# Designing a nanobody against Csx3

Our target was the CRISPR-associated protein Csx3 from Bacteroidota, possibly a single domain of it.

Target sequence: MHFELKEDEKWVVIHFEGEGIILPEELRTISPPDLVKLKLSHKGVVLSGRGPVWLYSFLTHFYHPAAFIATFDTHLNKAVVTSSHVSGFSEGDILEL

Starting nanobody, numbered sequentially along the chain: QVQLVESGGGLVQAGGSLRLSCAASGSISNADVIGWYRQAPGKQRELVAAILSGGSLFYADSVKGRFTLSRDNAKNTVYLQMNSLKPEDTAVYYCNVDIGGDYWGQGTQVTVSS

Every structure and every effect on binding you will meet here came from a prediction model, not from the bench.

## L57I

We began with L57I, and the predicted verdict, against the starting design, was stabilizing for binding. Binder position 57 sat in CDR2, and neither leucine nor isoleucine kept up any contact with the target, so the contacts did not explain the gain. This variant became the incumbent, our best design so far.

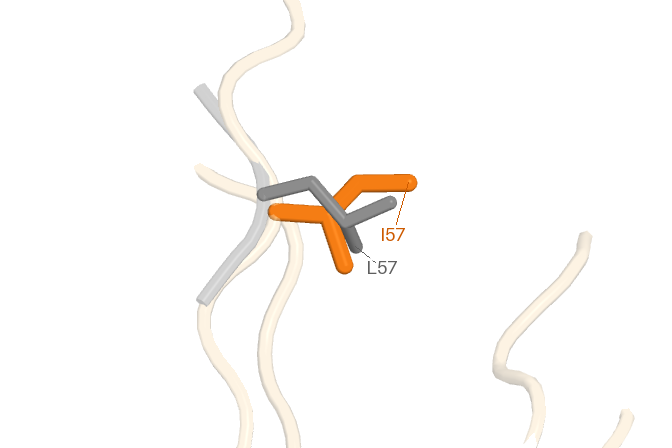
Binder substitution L57I, with the old side chain gray and the new one orange; target residues, blue in these close-ups, are too distant to appear here. Dashes in these pictures mark polar contacts in a single prediction; the description keeps to bonds found in a majority of the models.

## S56G/Y59W/N96H

With S56G/Y59W/N96H, the binder's predicted hold on the target loosened sharply. In CDR2, S56 had only grazed target S31, and glycine lost even that, while position 59 brushed target L5 before and after. In CDR3, histidine rested against target K39 as asparagine had. Such small contact changes offered little explanation, and we kept the incumbent.

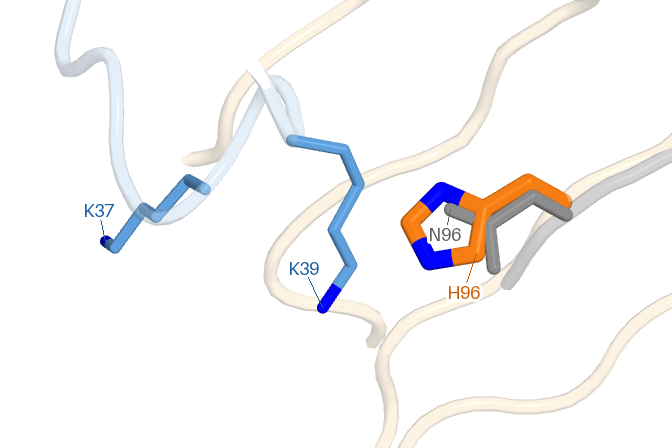
Binder substitution N96H beside target K37 and K39.

## V33M/L52F/I57L

After V33M/L52F/I57L, the predicted affinity was far lower, and the model could no longer place the binder with confidence. V33 in CDR1 had leaned on target K37, and L52 in CDR2 on target L38. Both replacements were larger and may have crowded that patch. But the variant also undid our earlier gain at position 57, so no one substitution could be blamed.

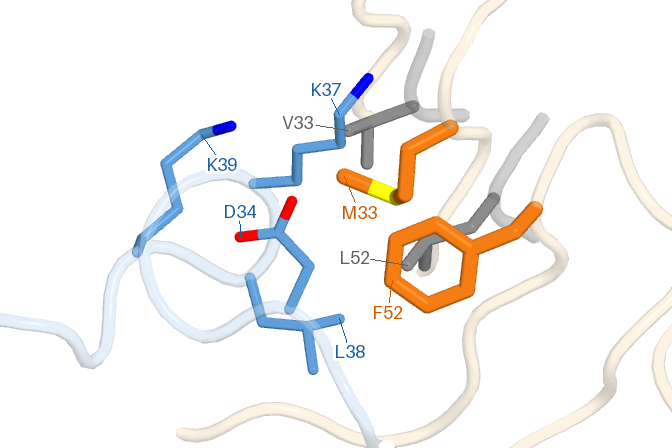
Binder substitutions L52F and V33M near target D34, K37, L38 and K39.

## V33W

The modeled complex suggested that V33W, versus the incumbent, greatly loosened binding. Here we had a substitution on its own. A compact valine against target K37 became the bulkiest side chain available, and no reliable binding arrangement emerged. The natural inference was that this spot had too little room for an indole ring.

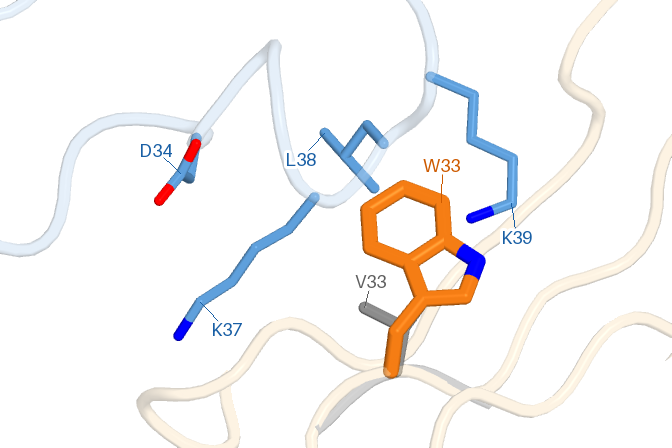
Binder substitution V33W, overlaid on the earlier design's pose, with target D34, K37, L38 and K39.

## S53N/F58L/D102P

For S53N/F58L/D102P, the predicted verdict was strongly destabilizing, with the docking left uncertain. In CDR2, S53 had just reached target K37, while F58 had covered target L5 and P33. In CDR3, D102 had formed a salt bridge with target K39. Leucine offered less surface than phenylalanine, and proline removed a charge while constraining the backbone. Either could have mattered.

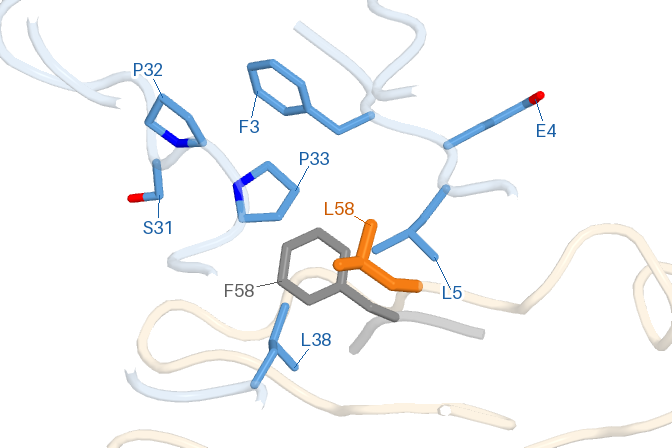
Binder substitution F58L among target residues including L5, P33 and L38.

## F58W

With F58W, the modeled grip on the target became much weaker. Phenylalanine had lain against both target L5 and P33, whereas tryptophan kept only P33, and the binder shifted. Its framework also lost a backbone hydrogen bond from L47 to target E7, and the packing of D61 against target K6. The larger ring apparently could not fit without disturbing the binder's seat along this strand.

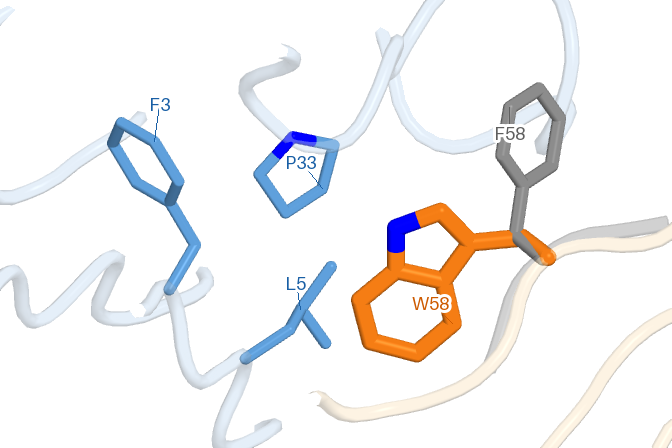
Binder substitution F58W with target F3, L5 and P33, the old binder overlaid on the new pose.

## L52W/F58Y/D102W

After L52W/F58Y/D102W, the expected affinity was much lower, and no trustworthy pose remained. The variant enlarged the binder residue resting on target L38, added a hydroxyl to the ring over target L5 and P33, and removed the acid paired with target K39. Crowding and the lost charge were both plausible causes. We stayed with the L57I design.

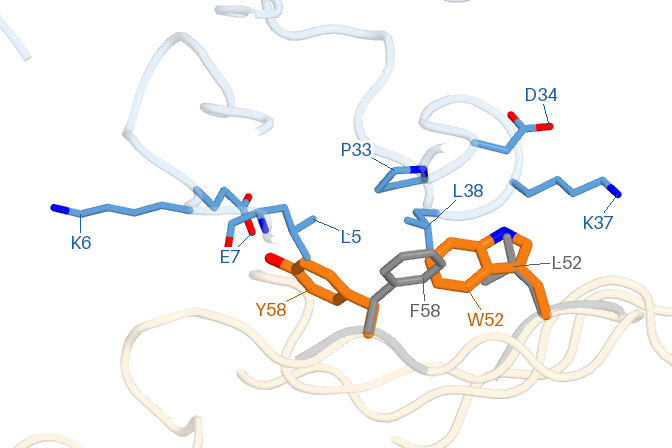
Binder substitutions L52W and F58Y, overlaid on the earlier design's pose, with target residues including L5, P33 and L38.

## I34M/F58H/D98W

The modeled complex suggested that I34M/F58H/D98W tightened binding relative to the incumbent. Binder position 34, in CDR1, made no lasting target contact with either side chain. H58 gave up target P33 but stayed against target L5 and hydrogen-bonded to its backbone, something a phenylalanine ring cannot do. In CDR3, D98 had scarcely reached target K39, whereas W98 lay against target K37. That is familiar chemistry, since an aromatic face suits the long hydrocarbon stem of lysine.

The binder also shifted. Its D32, in CDR1, now packed against target K37 and formed a salt bridge with it, and its V33 reached target L38. Binder E46 no longer sat close to the like charge of target E7. The hydrogen bond from binder L47 to that glutamate went too, so it was evidently dispensable. We could not divide the credit, and all three substitutions passed into the new incumbent.

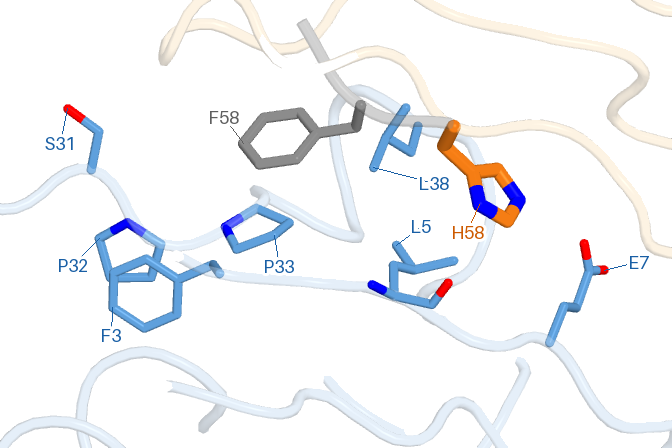
Binder substitution F58H among target residues including L5, E7 and P33.

## D32G/L52D/S53T

The computed verdict on D32G/L52D/S53T was heavily destabilizing. Glycine at binder position 32 surrendered the packing and salt bridge with target K37. L52 had nestled against target P33 and L38, but aspartate only skimmed target S31 and P33. Binder H58 also lost its hydrogen bond to target L5.

There were gains: binder T53 hydrogen-bonded to target K37, H58 reached target P33, and D102 packed against target K39. They apparently could not make up for losing a charge pair and putting an acid beside a nonpolar patch.

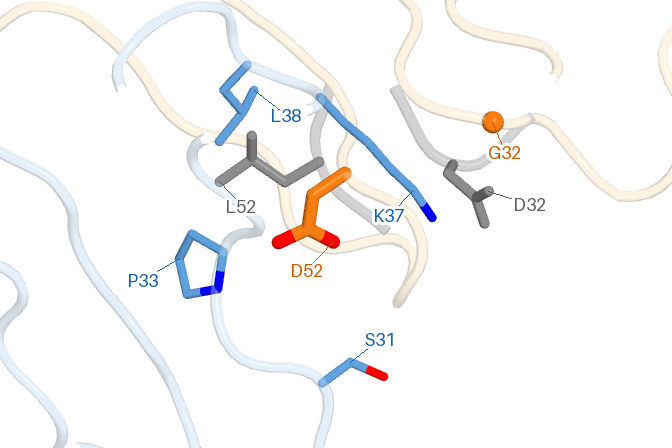
Binder substitutions L52D and D32G with target S31, P33, K37 and L38.

## V33H/L52Q/H58V

With V33H/L52Q/H58V, the predicted hold slackened greatly. Yet look at the new contacts. Binder H33 added target D34 to the K37 and L38 that valine had touched. Q52 left target L38, kept P33, and hydrogen-bonded to the backbone of target S31 and D34. V58 lay against target L5 and P33, though without histidine's hydrogen bond.

In the shifted pose, binder L47 regained its backbone bond to target E7 and touched L38, and binder Y59 made a backbone bond with target L5. However, binder D32 lost its salt bridge to target K37. Perhaps that pair, and leucine's nonpolar packing, were worth more than the new hydrogen bonds, which must compete with water.

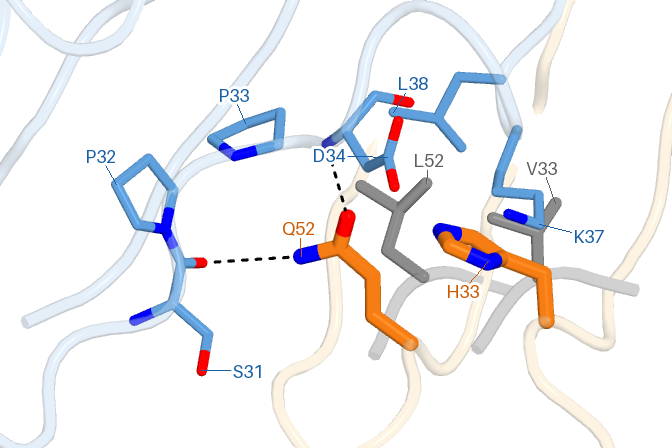
Binder substitutions L52Q and V33H with target residues including S31, D34, K37 and L38.

## L52R/S56R/D102G

After L52R/S56R/D102G, the computed affinity fell a long way, and the binder's placement became unreliable. One arginine replaced the leucine on target P33 and L38, another replaced a serine that grazed target F3, and glycine erased the salt bridge to target K39. Each substitution made the binder more positive, which probably suited this lysine-bearing site poorly.

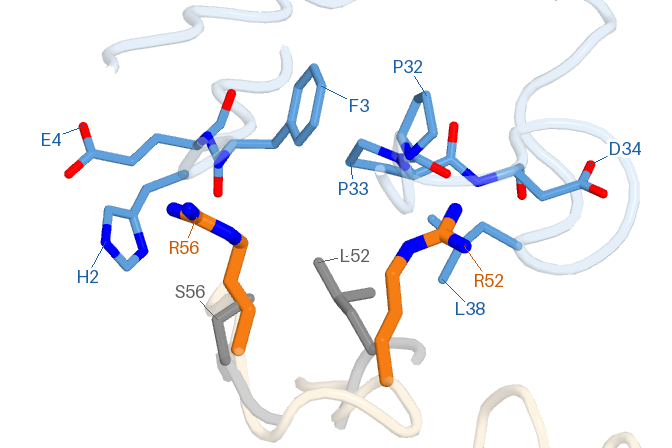
Binder substitutions L52R and S56R, overlaid on the earlier design's pose, with target residues including F3, P33 and L38.

## D32I/S53A/W98I

Modeling suggested that D32I/S53A/W98I left binding far looser than the incumbent's, without a dependable pose. Binder S53 had only a glancing contact with target S31 to lose, but D32 and W98 had both engaged target K37. Isoleucine supplied neither a negative charge nor an aromatic face, hinting that plain hydrophobicity was not enough for this lysine.

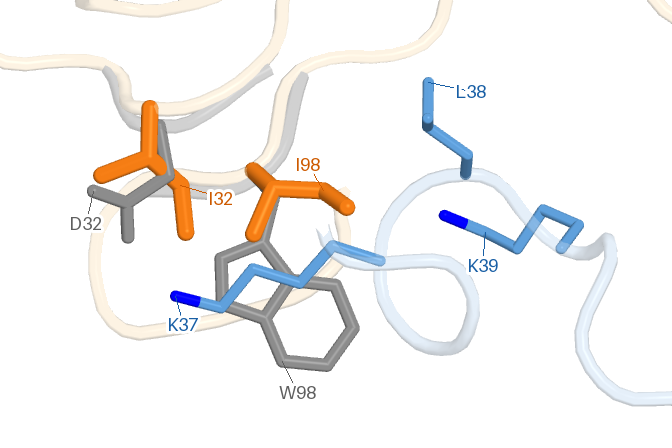
Binder substitutions D32I and W98I, overlaid on the earlier design's pose, with target K37, L38 and K39.

## D32N/W98D/I99N

For D32N/W98D/I99N, the predicted verdict was severely destabilizing, and the model settled on no convincing complex. Asparagine kept roughly the shape of binder D32 but lacked its charge, and aspartate at 98 took the ring away from target K37. Binder I99, in CDR3, had made no regular target contact. Weakened support for that lysine was again a reasonable, though unisolated, explanation.

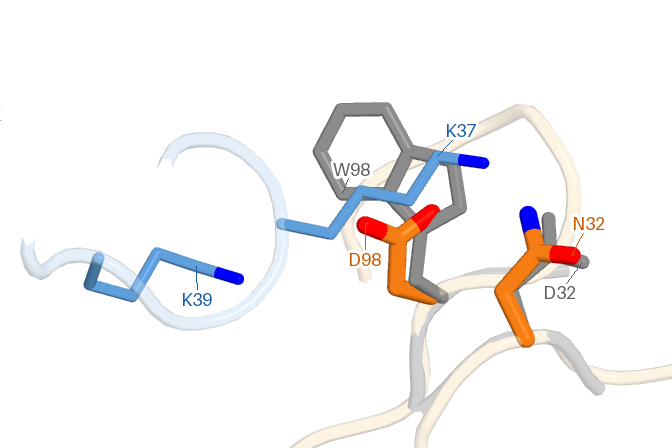
Binder substitutions D32N and W98D, overlaid on the earlier design's pose, with target K37 and K39.

## A50Y/L52M/D102Q

With A50Y/L52M/D102Q, the expected hold was far weaker and the pose doubtful. Binder A50, in CDR2, had only just touched target L38, and tyrosine may have needed more space than was there. Methionine kept position 52 nonpolar but changed the shape facing target P33 and L38. Glutamine at 102 could offer target K39 a hydrogen bond, but no salt bridge.

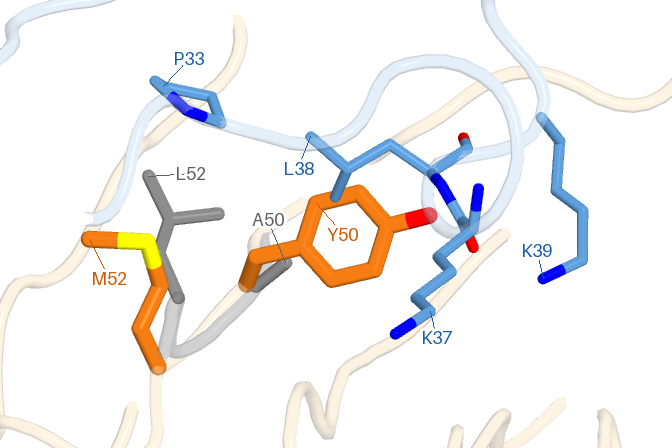
Binder substitutions L52M and A50Y, overlaid on the earlier design's pose, with target P33, K37, L38 and K39.

## S56R

After S56R, the predicted affinity was far lower, with no confidently placed complex. The binder's serine had merely brushed target F3, so the lost contact hardly explained it. More likely, arginine's length or positive charge was unwelcome. Notice that this substitution sufficed without the two that had accompanied it earlier.

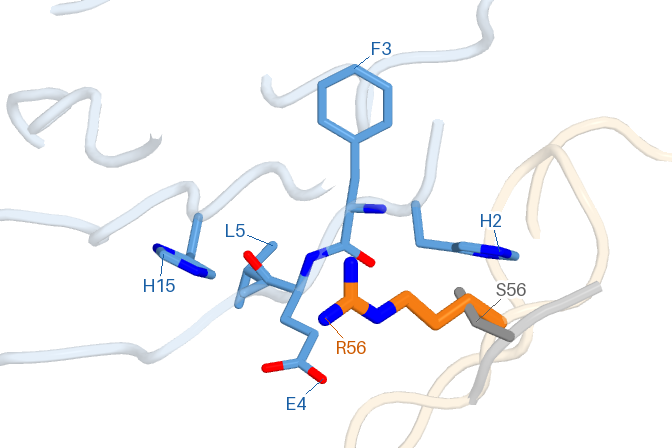
Binder substitution S56R, overlaid on the earlier design's pose, with target residues including H2, F3 and E4.

## S53E/S56P/Y59L

The modeled complex suggested that S53E/S56P/Y59L bound more tightly than the incumbent. Binder position 53 exchanged a faint contact with target S31 for a salt bridge to target K37, glutamate having both the reach and the charge. P56 dropped serine's slight contact with target F3, position 59 had no steady contact before or after, and binder V33 let go of target L38.

The salt bridge was the most visible explanation, although proline might also have steadied CDR2. We carried all three substitutions forward in the new incumbent.

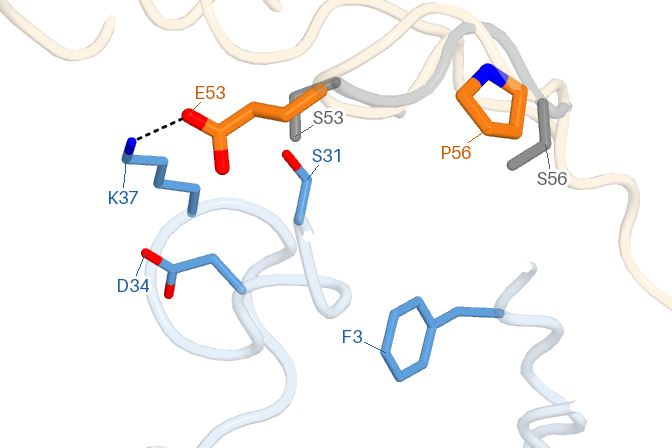
Binder substitutions S53E and S56P with target F3, S31, D34 and K37.

## D102A

The modeled verdict on D102A was strongly destabilizing, and confidence in the pose disappeared. Alanine removed the carboxylate that had paired with target K39. Binder position 102 had previously changed only in company, so this was our most direct evidence that the aspartate mattered, presumably through its salt bridge.

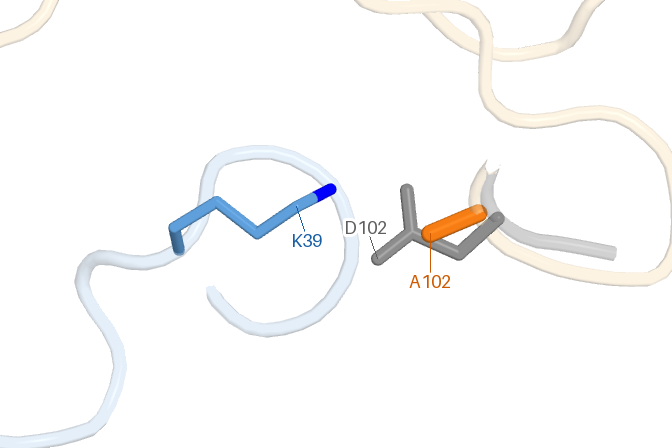
Binder substitution D102A, overlaid on the earlier design's pose, with target K39.

## V33I/E53R/N96L

With V33I/E53R/N96L, the computed hold loosened drastically, leaving no credible docking. Isoleucine added bulk at binder position 33 against target K37, and arginine put a like charge where glutamate had attracted that lysine. Leucine could not reproduce the hydrogen bond from binder N96 to target K39. Any of these might have contributed, and the incumbent stood.

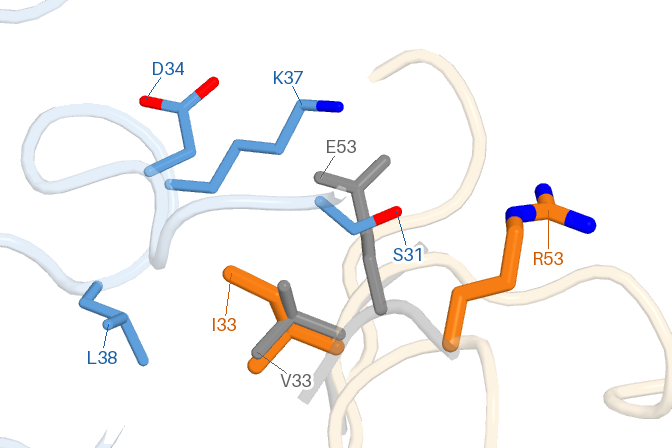
Binder substitutions V33I and E53R, overlaid on the earlier design's pose, with target S31, D34, K37 and L38.

## What the predictions favored

The best design overall carried I34M/S53E/S56P/L57I/F58H/Y59L/D98W. It was predicted to bind far better than the starting nanobody, with a confidently modeled interface.

Final sequence: QVQLVESGGGLVQAGGSLRLSCAASGSISNADVMGWYRQAPGKQRELVAAILEGGPIHLADSVKGRFTLSRDNAKNTVYLQMNSLKPEDTAVYYCNVWIGGDYWGQGTQVTVSS

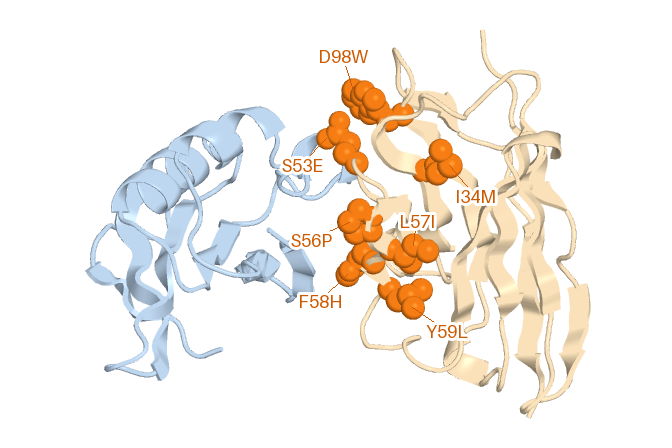
The whole final complex, with the target pale blue, the binder pale orange and side chains that differ from the start shown as orange spheres.

So what did this target want? Above all, the predictions favored surrounding its lysines with acids at their tips and nonpolar surfaces along their stems. Target K37 took salt bridges from binder D32 and E53, and packing from V33 and W98. Target K39 took a salt bridge from binder D102, a hydrogen bond from N96, and packing from framework Y37 and W104.

On the nonpolar patch of target L5, P33 and L38, the predictions favored a moderate fit: leucine at binder position 52, and a modest ring, histidine in the best design, at 58 against target L5. The framework completed the interface, with binder Y37 packing against target L38 and hydrogen-bonding to its backbone, and binder D61 resting on target K6.

The clearest things to avoid, each predicted to be costly on its own, were tryptophan at binder position 33 or 58, arginine at 56, and alanine in place of D102. With less certainty, because the substitutions came in groups, the predictions also favored keeping L52, N96 and W98, and leaving the acids around target K37 neither neutralized nor reversed.